# Designing a helical minibinder against YkoQ

A phenylalanine sits just after the first residue of YkoQ, an uncharacterized metallophosphoesterase from Bacillus subtilis. It begins a largely hydrophobic helix that, with nearby loops, forms the site for our 70-residue, two-helix binder.

Target sequence: MFTILLSLAILVFVPFLYKANRNTKDVKVNTISIDQKDGLPARKKLNILHLSDLHLENISVSPEELYHLTKDQPVDIIALTGDFLDRKRNIPKLAGYLNALQKLKPAYGMYAVFGNHDYVLKEEDFQRLKRVLEENGCITLQNEHVRIETAAGPVNIIGIDDYSTNRSNITGSYQSLENGYHLVLTHDPNIILDMKDVHYDYLLSGHFHGGQIHWPKPYHLVKMGKLVRMNMIKGLHYHHDKPFYISEGLGQTGVNIRVGSRPEVTFHQI

Starting binder: MPKLLRAAFEEHKKAAKILKKLERELAEAEKSGDKKKERETTIEGFRVIHMALYNIFMKFPELDKEEQAQ

Folding the sequences together gives this model.
């Protein structure tokens, strides 16, 4: 009896594990368009490549594959919404991914915020992570903003630090902000619940991995904030009529498997 | 996935040795009517199956990394 049950259990479990691992290579390439308000005169749209949650400890997508997935669409801005890694030994791997993204030649640059896994690093290693990003073409934002002049008009890129680790400072992020399109980059989208009276035109985030193991439900997310209870763990959502996006991420945490979720590369047209 | 299949085979082999012993113990407990021993042996049998799956799962990250390096 037991020996037969063992054989059946392994015959089911091993193919399941194999399939769950293959899912980490099955990248979803999305295009999301956000309508411009008030019927303003036609302008060129900005194309934003959004990546999140690389988790270099457990990523199946190579730098070369990332480039090939992204090279045939226009890219004006690259937005990286945190959780690059949580182990210092993986910092050297980041440059390859950043170099692949630089080949896309984003006219207005690359911008990054940090997530809760990045802050697992000791301070000196976090500064190395930040330096690698900056040396490879990223502007990192921690409760601050940059203003860029684009063919589509002025854009404020606002980086709000990680809400899940109590690092966010909305007031500081908006200090001395001028008029323009407000593009918010942040890792943990739960912060939107504290932003009812804060103007933003679009917000890009990550953090939840679409549940990563979403079958039948992503039970491990239960304590990751109120958005999880609202079933807002991936994709485009609205809160108080303001759009925000939650990436499923590109890498994996813990084990390199996915069930009911896919790695994501998303182009946003704003 | 040859490395995953090899790991699964090794864990099956280890667990099967233990389970064959437990199957004999369960048969003896059933023959003697020892209901406490029947229950304890059955629980241990499922624990051994669980540990075999767990061991395959815990080996998977290293095997996956080795495969990607090729």
């Amino acid at each position: 009896m037991f020996t037969i049950l063992l054989s059946l259990a392994i015959l089911v479990f091993v193919p399941f594990l194999y399939k769950a691992n293959r899912n980490t290579k099955d990248v979803k390439v999305n295009t999301i368009s956000i309508d411009q308000k008030d019927g303003l005169p036609a302008r060129k749209k900005l194309n934003i490549l959004h990546l999140s949650d690389l988790h270099l400890e457990n990523i199946s997508v190579s730098p070369e594959e990332l480039y090939h997935l992204t090279k045939d669409q226009p890219v004006d801005i690259i937005a990286l919404t945190g959780d690059f890694l949580d182990r210092k030994r993986n910092i050297p791997k980041l440059a390859g991914y950043l170099n692949a993204l630089q080949k896309l030649k984003p006219a207005y640059g690359m911008y990054a915020v940090f997530g809760n896994h990045d802050y697992v690093l000791k301070e000196e290693d976090f500064q190395r992570l930040k330096r690698v990003l900056e040396e490879n073409g990223c502007i990192t934002l921690q409760n601050e903003h940059v203003r860029i002049e684009t063919a589509a008009g002025p854009v404020n890129i606002i980086g709000i630090d990680d809400y899940s680790t109590n690092r966010s400072n909305i007031t500081g992020s908006y200090q001395s902000l001028e008029n323009g399109y407000h593009l918010v980059l942040t890792h943990d989208p739960n912060i939107i619940l504290d932003m009812k009276d804060v103007h933003y035109d679009y917000l890009l985030s990550g953090h939840f991995h679409g549940g990563q193991i979403h079958w039948p439900k992503p039970y491990h997310l239960v304590k990751m904030g109120k958005l999880v209870r609202m079933n807002m763990i991936k994709g485009l959502h609205y809160h108080h009529d303001k759009p925000f996006y939650i990436s499923e991420g590109l890498g994996q945490t813990g084990v390199n498997i996915r069930v009911g979720s896919r790695p994501e590369v998303t182009f946003h047209q704003i | 996935m040859p490395k995953l299949l090899r790991a699964a085979f090794e864990e099956h082999k280890k667990a099967a040795k233990i389970l064959k012993k437990l199957e004999r113990e369960l048969a003896e407990a059933e023959k003697s009517g020892d209901k406490k021993k029947e229950r304890e042996t059955t629980i241990e049998g499922f624990r051994v199956i669980h540990m075999a799956l767990y061991n395959i799962f815990m080996k998977f990250p290293e095997l996956d990394k080795e495969e990607q390096a090729q």

The structures and binding effects described here, however believable, are computed rather than measured. Each design is compared with the parent, the best design so far, and its mutations carry forward only when it becomes the new parent.

## 1. L19R+D64M

L19R+D64M is expected to hurt badly. In the parent, L19 on the first helix packs against target F2 and L6, while D64 on the second hydrogen-bonds to target N21 and N256. The variant has no reliable placement. Charging a hydrophobic contact and removing a polar partner could each be responsible.

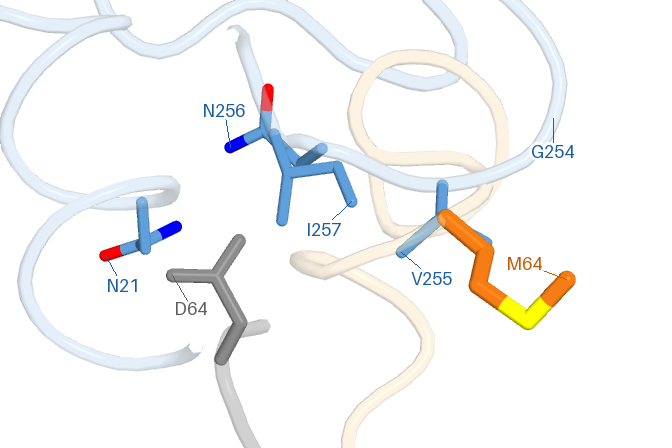
D64M laid onto the parent's pose near target N21 and N256, with the old side chain gray, the new one orange and target residues blue. Only one of the repeated predictions is pictured each time, with dashes for its possible hydrogen bonds; the text follows the consensus of the predictions, so the two can differ.

## 2. L4V+L26F

With L4V+L26F, computed binding goes down. The shorter V4 trades leucine's contacts with target V14 and L17 for Y18. L26 grazes target F2, but F26 finds no steady partner. The binder also loses F46's packing on target F2 and D64's bond to target N256.

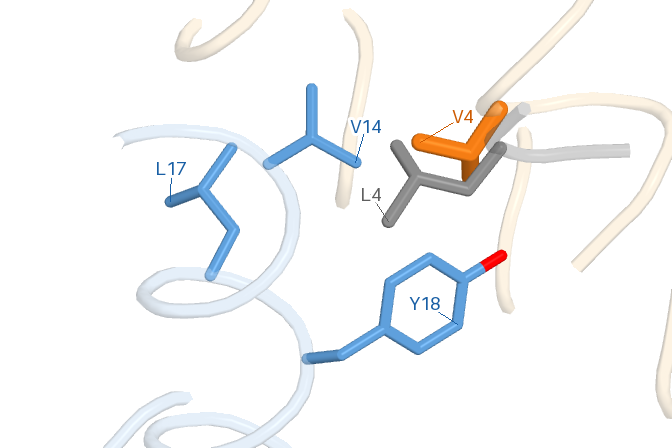
L4V beside target V14, L17 and Y18.

## 3. Q68L

Q68L leaves computed binding about level. Near the end of the second helix, Q68 only brushes target I59, S60 and N256, and leucine only brushes target K93. Binder L22 gains packing on target F2, without evident benefit.

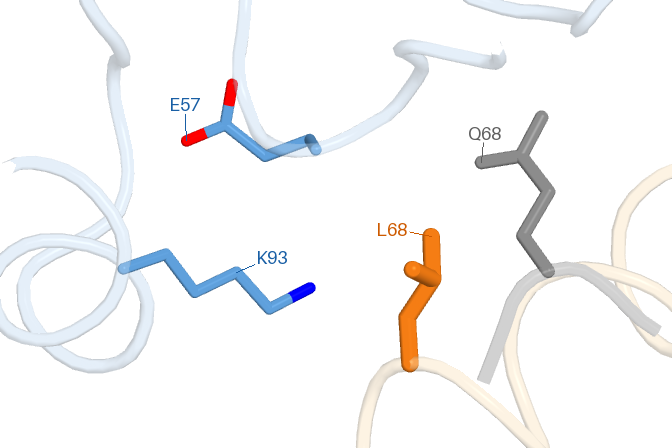
Q68L near target E57 and K93, with the old binder laid onto the new pose.

## 4. Q68R

Q68R is expected to help, and it becomes the parent. Arginine turns a glancing contact into a hydrogen bond with target N58. Binder I56 also gains packing on target V14, and D64 on target N256. Since leucine makes no difference here, this polar loop probably favors a long hydrogen-bond donor.

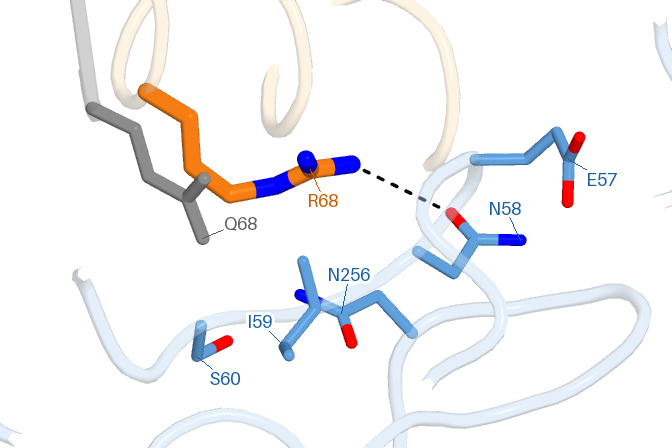
Q68R with target E57, N58, I59, S60 and N256.

## 5. K20A+F60Y

Computed binding falls sharply with K20A+F60Y. K20 has only a faint contact with target T3 to lose. F60, however, packs among target L17, N21, V255 and I257. Tyrosine adds a hydrogen bond to N21 but leaves V255 and I257, suggesting that its hydroxyl suits this mostly nonpolar patch poorly, although K20A may contribute.

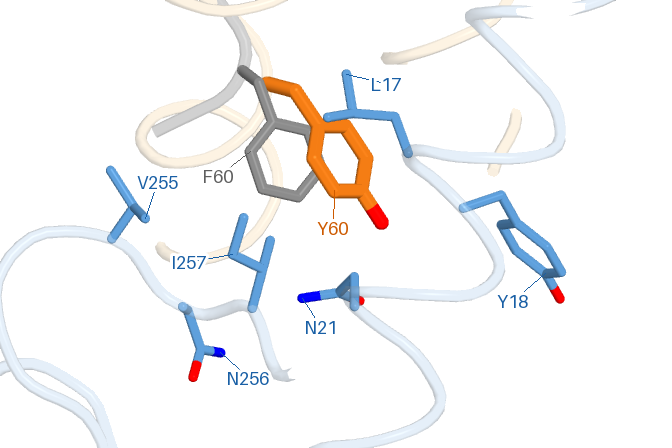
F60Y among target L17, N21, V255 and I257.

## 6. L4I+E23M

L4I+E23M is expected to hurt greatly. E23 hydrogen-bonds to the backbone of target M1, F2 and T3, a natural place for a carboxylate because amides at the start of a helix lack partners. Methionine cannot replace those bonds. I4 also loses leucine's packing on target V14 and L17, and the binder adopts a different pose.

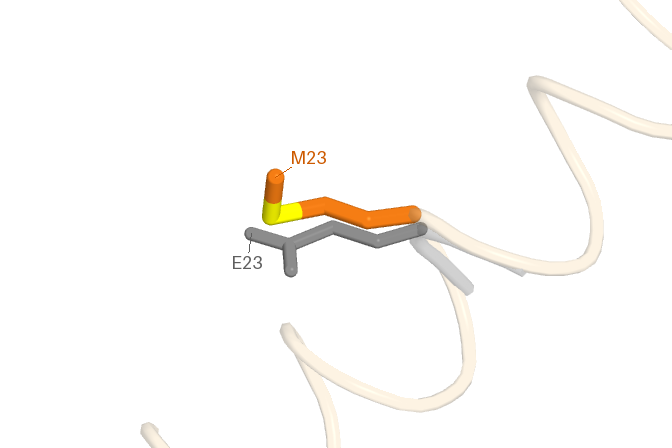
E23M, with the old binder laid onto the new pose and no target residue close enough to draw.

## 7. T41I+T42E

Little change in binding is predicted for T41I+T42E. Both threonines, on the second helix, lightly touch target F2. I41 remains marginal, while E42 packs against the ring. That gain may be offset as binder E23 loses a bond to target T3 and I49 loses its packing on F2.

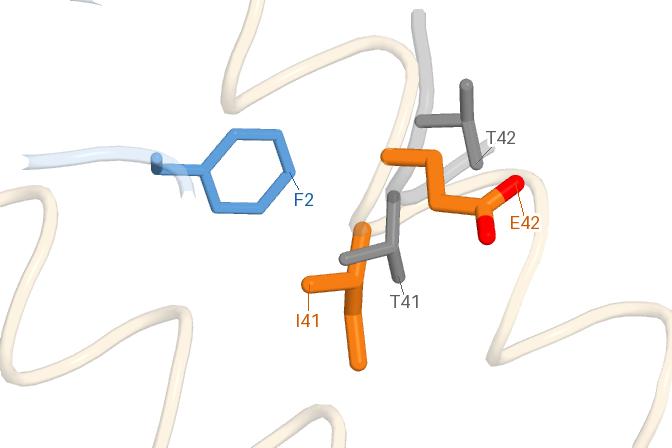
T41I and T42E beside target F2.

## 8. A15P+D64A

A15P+D64A sends computed binding far down. A15 packs on target L6, which proline scarcely reaches. Proline may also distort the first helix, consistent with nearby H12 losing its bond to target S7. Meanwhile, A64 gives up the bonds to target N21 and N256, so either mutation could explain the drop.

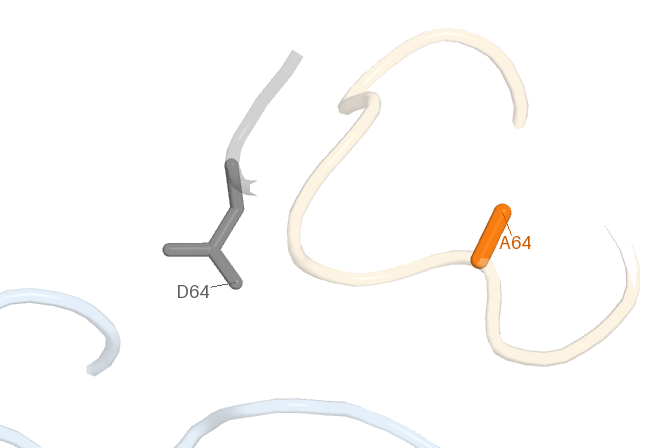
D64A, with the old binder laid onto the new pose and no target residue near enough to show.

## 9. L4F+F57M

The pair L4F+F57M is expected to hurt. F4 keeps none of leucine's packing on target V14 and L17. M57 retains target F13 and L17 but loses V255, as does binder F60. A broad ring at 57 may bridge the target's helix and loop better than a flexible chain.

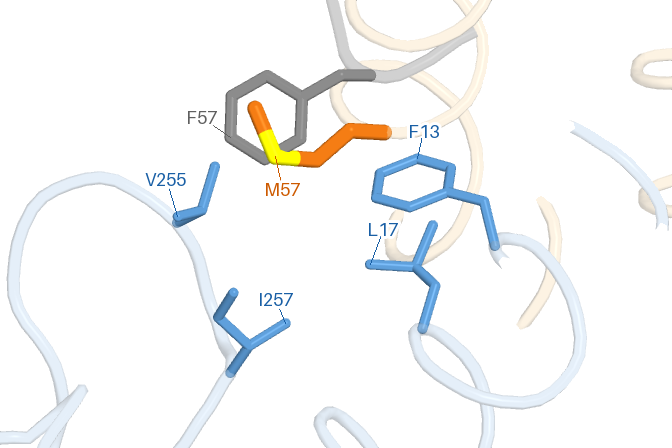
F57M with target F13, L17, V255 and I257.

## 10. H12N+F60G

Under H12N+F60G, computed binding drops steeply. H12 packs on target L6, S7 and I10 and hydrogen-bonds to S7, whereas the smaller asparagine keeps only I10. Glycine removes all of F60's packing and may loosen the second helix. Binder F57 picks up target I257, apparently too little to compensate.

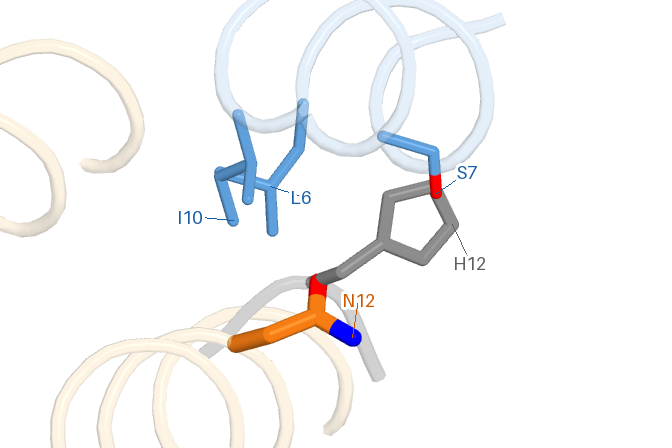
H12N beside target L6, S7 and I10.

## 11. L5F+E38Q

Computed binding goes up with L5F+E38Q, making this the new parent. Binder L5 just grazes target V14, but the larger phenylalanine packs on both V14 and Y18. Binder L4 and A8 also gain packing on target Y18 and V14, respectively. Residue 38 has no steady contact in either form, so the ring is the likelier cause, though it is not tested alone.

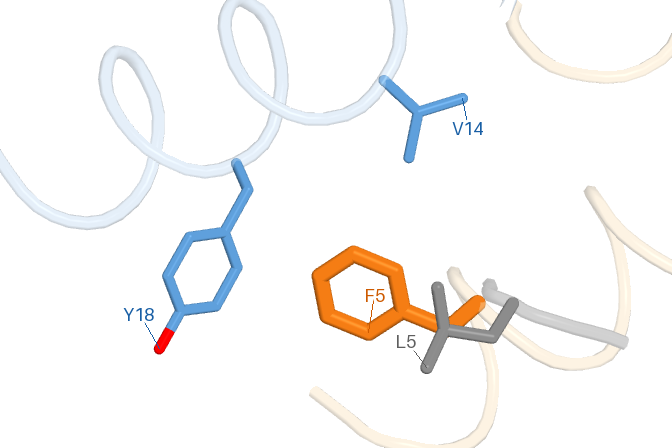
L5F with target V14 and Y18.

## 12. F9A+A16V

F9A+A16V is expected to neither help nor hurt. Binder position 9 has no lasting target contact before or after, and valine at 16, like alanine, merely skims target T3 and L6. Both positions seem peripheral.

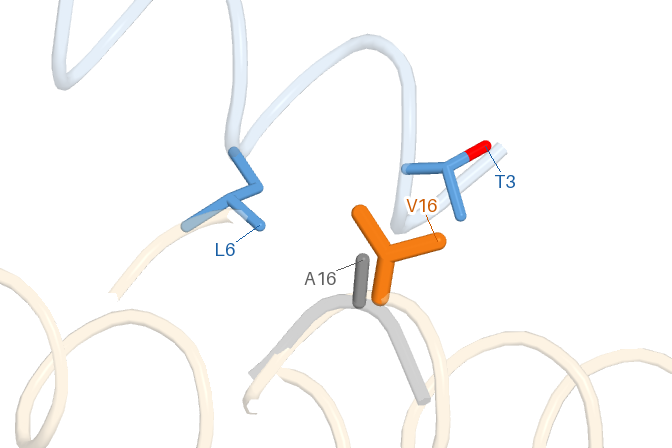
A16V near target T3 and L6.

## 13. L19K+L53V

For L19K+L53V, computed binding goes down heavily. L19 normally covers target F2 and L6, and L53 covers target A9, I10 and F13. As in design 1, a positive charge at 19 accompanies an unreliable pose, so the new contacts are uncertain. Valine's shorter reach and weaker helix preference may also matter.

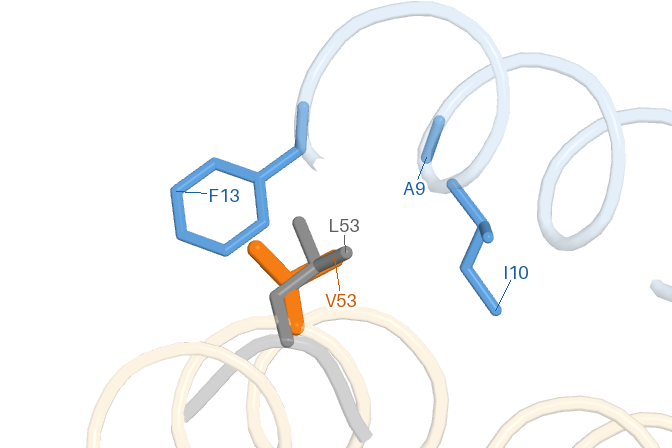
L53V laid onto the parent's pose beside target A9, I10 and F13.

## 14. Y54M+P61I

Y54M+P61I is expected to help and becomes the parent. Neither position, both in the second helix, steadily touches the target before or after, so direct contacts do not explain the gain. Removing proline may regularize the helix: farther along it, R68 gains a bond to the backbone of target E57 and packing on target N256. Some packing is lost too, including binder F60's on target V255.

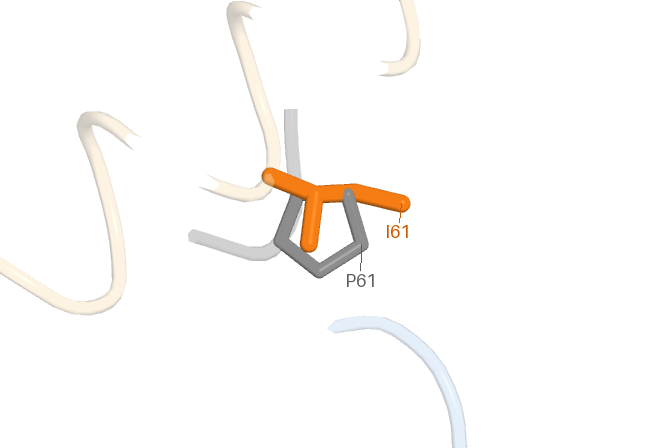
P61I, with no target residue close enough to draw.

## 15. L53F+D64Y

L53F+D64Y lowers computed binding greatly. F53 keeps target A9 and F13 but loses I10. Y64 still bonds to target N256 and reaches target N58 and the I59 backbone, yet abandons target N21. Binder R68 loses its bond to N58, and E67 its salt bridge to target R22. The larger rings may disrupt more than they add.

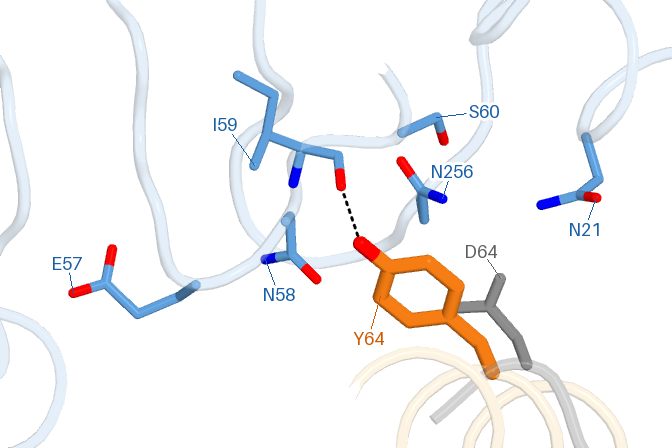
D64Y among target N21, N58, I59 and N256.

## What the target wants

The best design comes from design 14 and carries L5F+E38Q+Y54M+P61I+Q68R. Its interface is modelled with confidence, and its predicted binding is far better than the starting binder's.

Final binder: MPKLFRAAFEEHKKAAKILKKLERELAEAEKSGDKKKQRETTIEGFRVIHMALMNIFMKFIELDKEERAQ

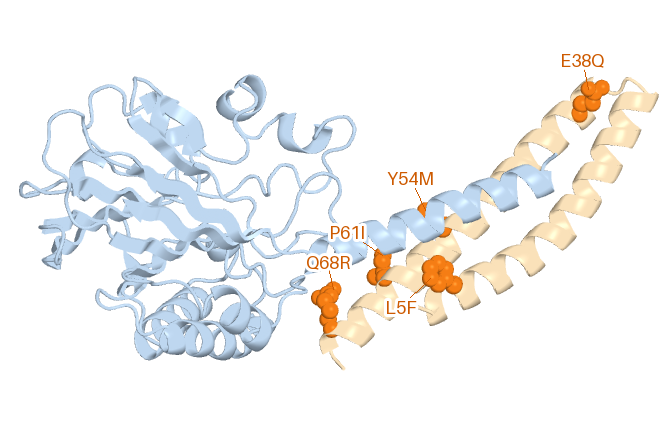
The final complex, with the target pale blue, the binder pale orange and side chains that differ from the start as orange spheres.

The predictions favor a hydrophobic surface along the target's first helix. Binder L19, F46 and I49 gather around target F2, while A15 meets target L6, and L53 and I56 meet target I10. Binder L4 and F5 cover target V14, with F5 extending to Y18. Phenylalanines at 57 and 60 bridge target L17 to V255 and I257.

They also favor well-placed polar groups on the binder: a carboxylate at 23 for the start of the target helix, histidine at 12 for target S7, aspartate at 64 for target N21 and N256, and arginine at 68 for target E57 and N58. Binder E67 supplies a negative charge for target R22 and K25.

Most mutations come in pairs, so individual blame remains an inference. Still, the predictions argue against positive charge at 19, proline within these helices, resizing the leucines at 4 and 53, and replacing H12, E23, F57, F60 or D64.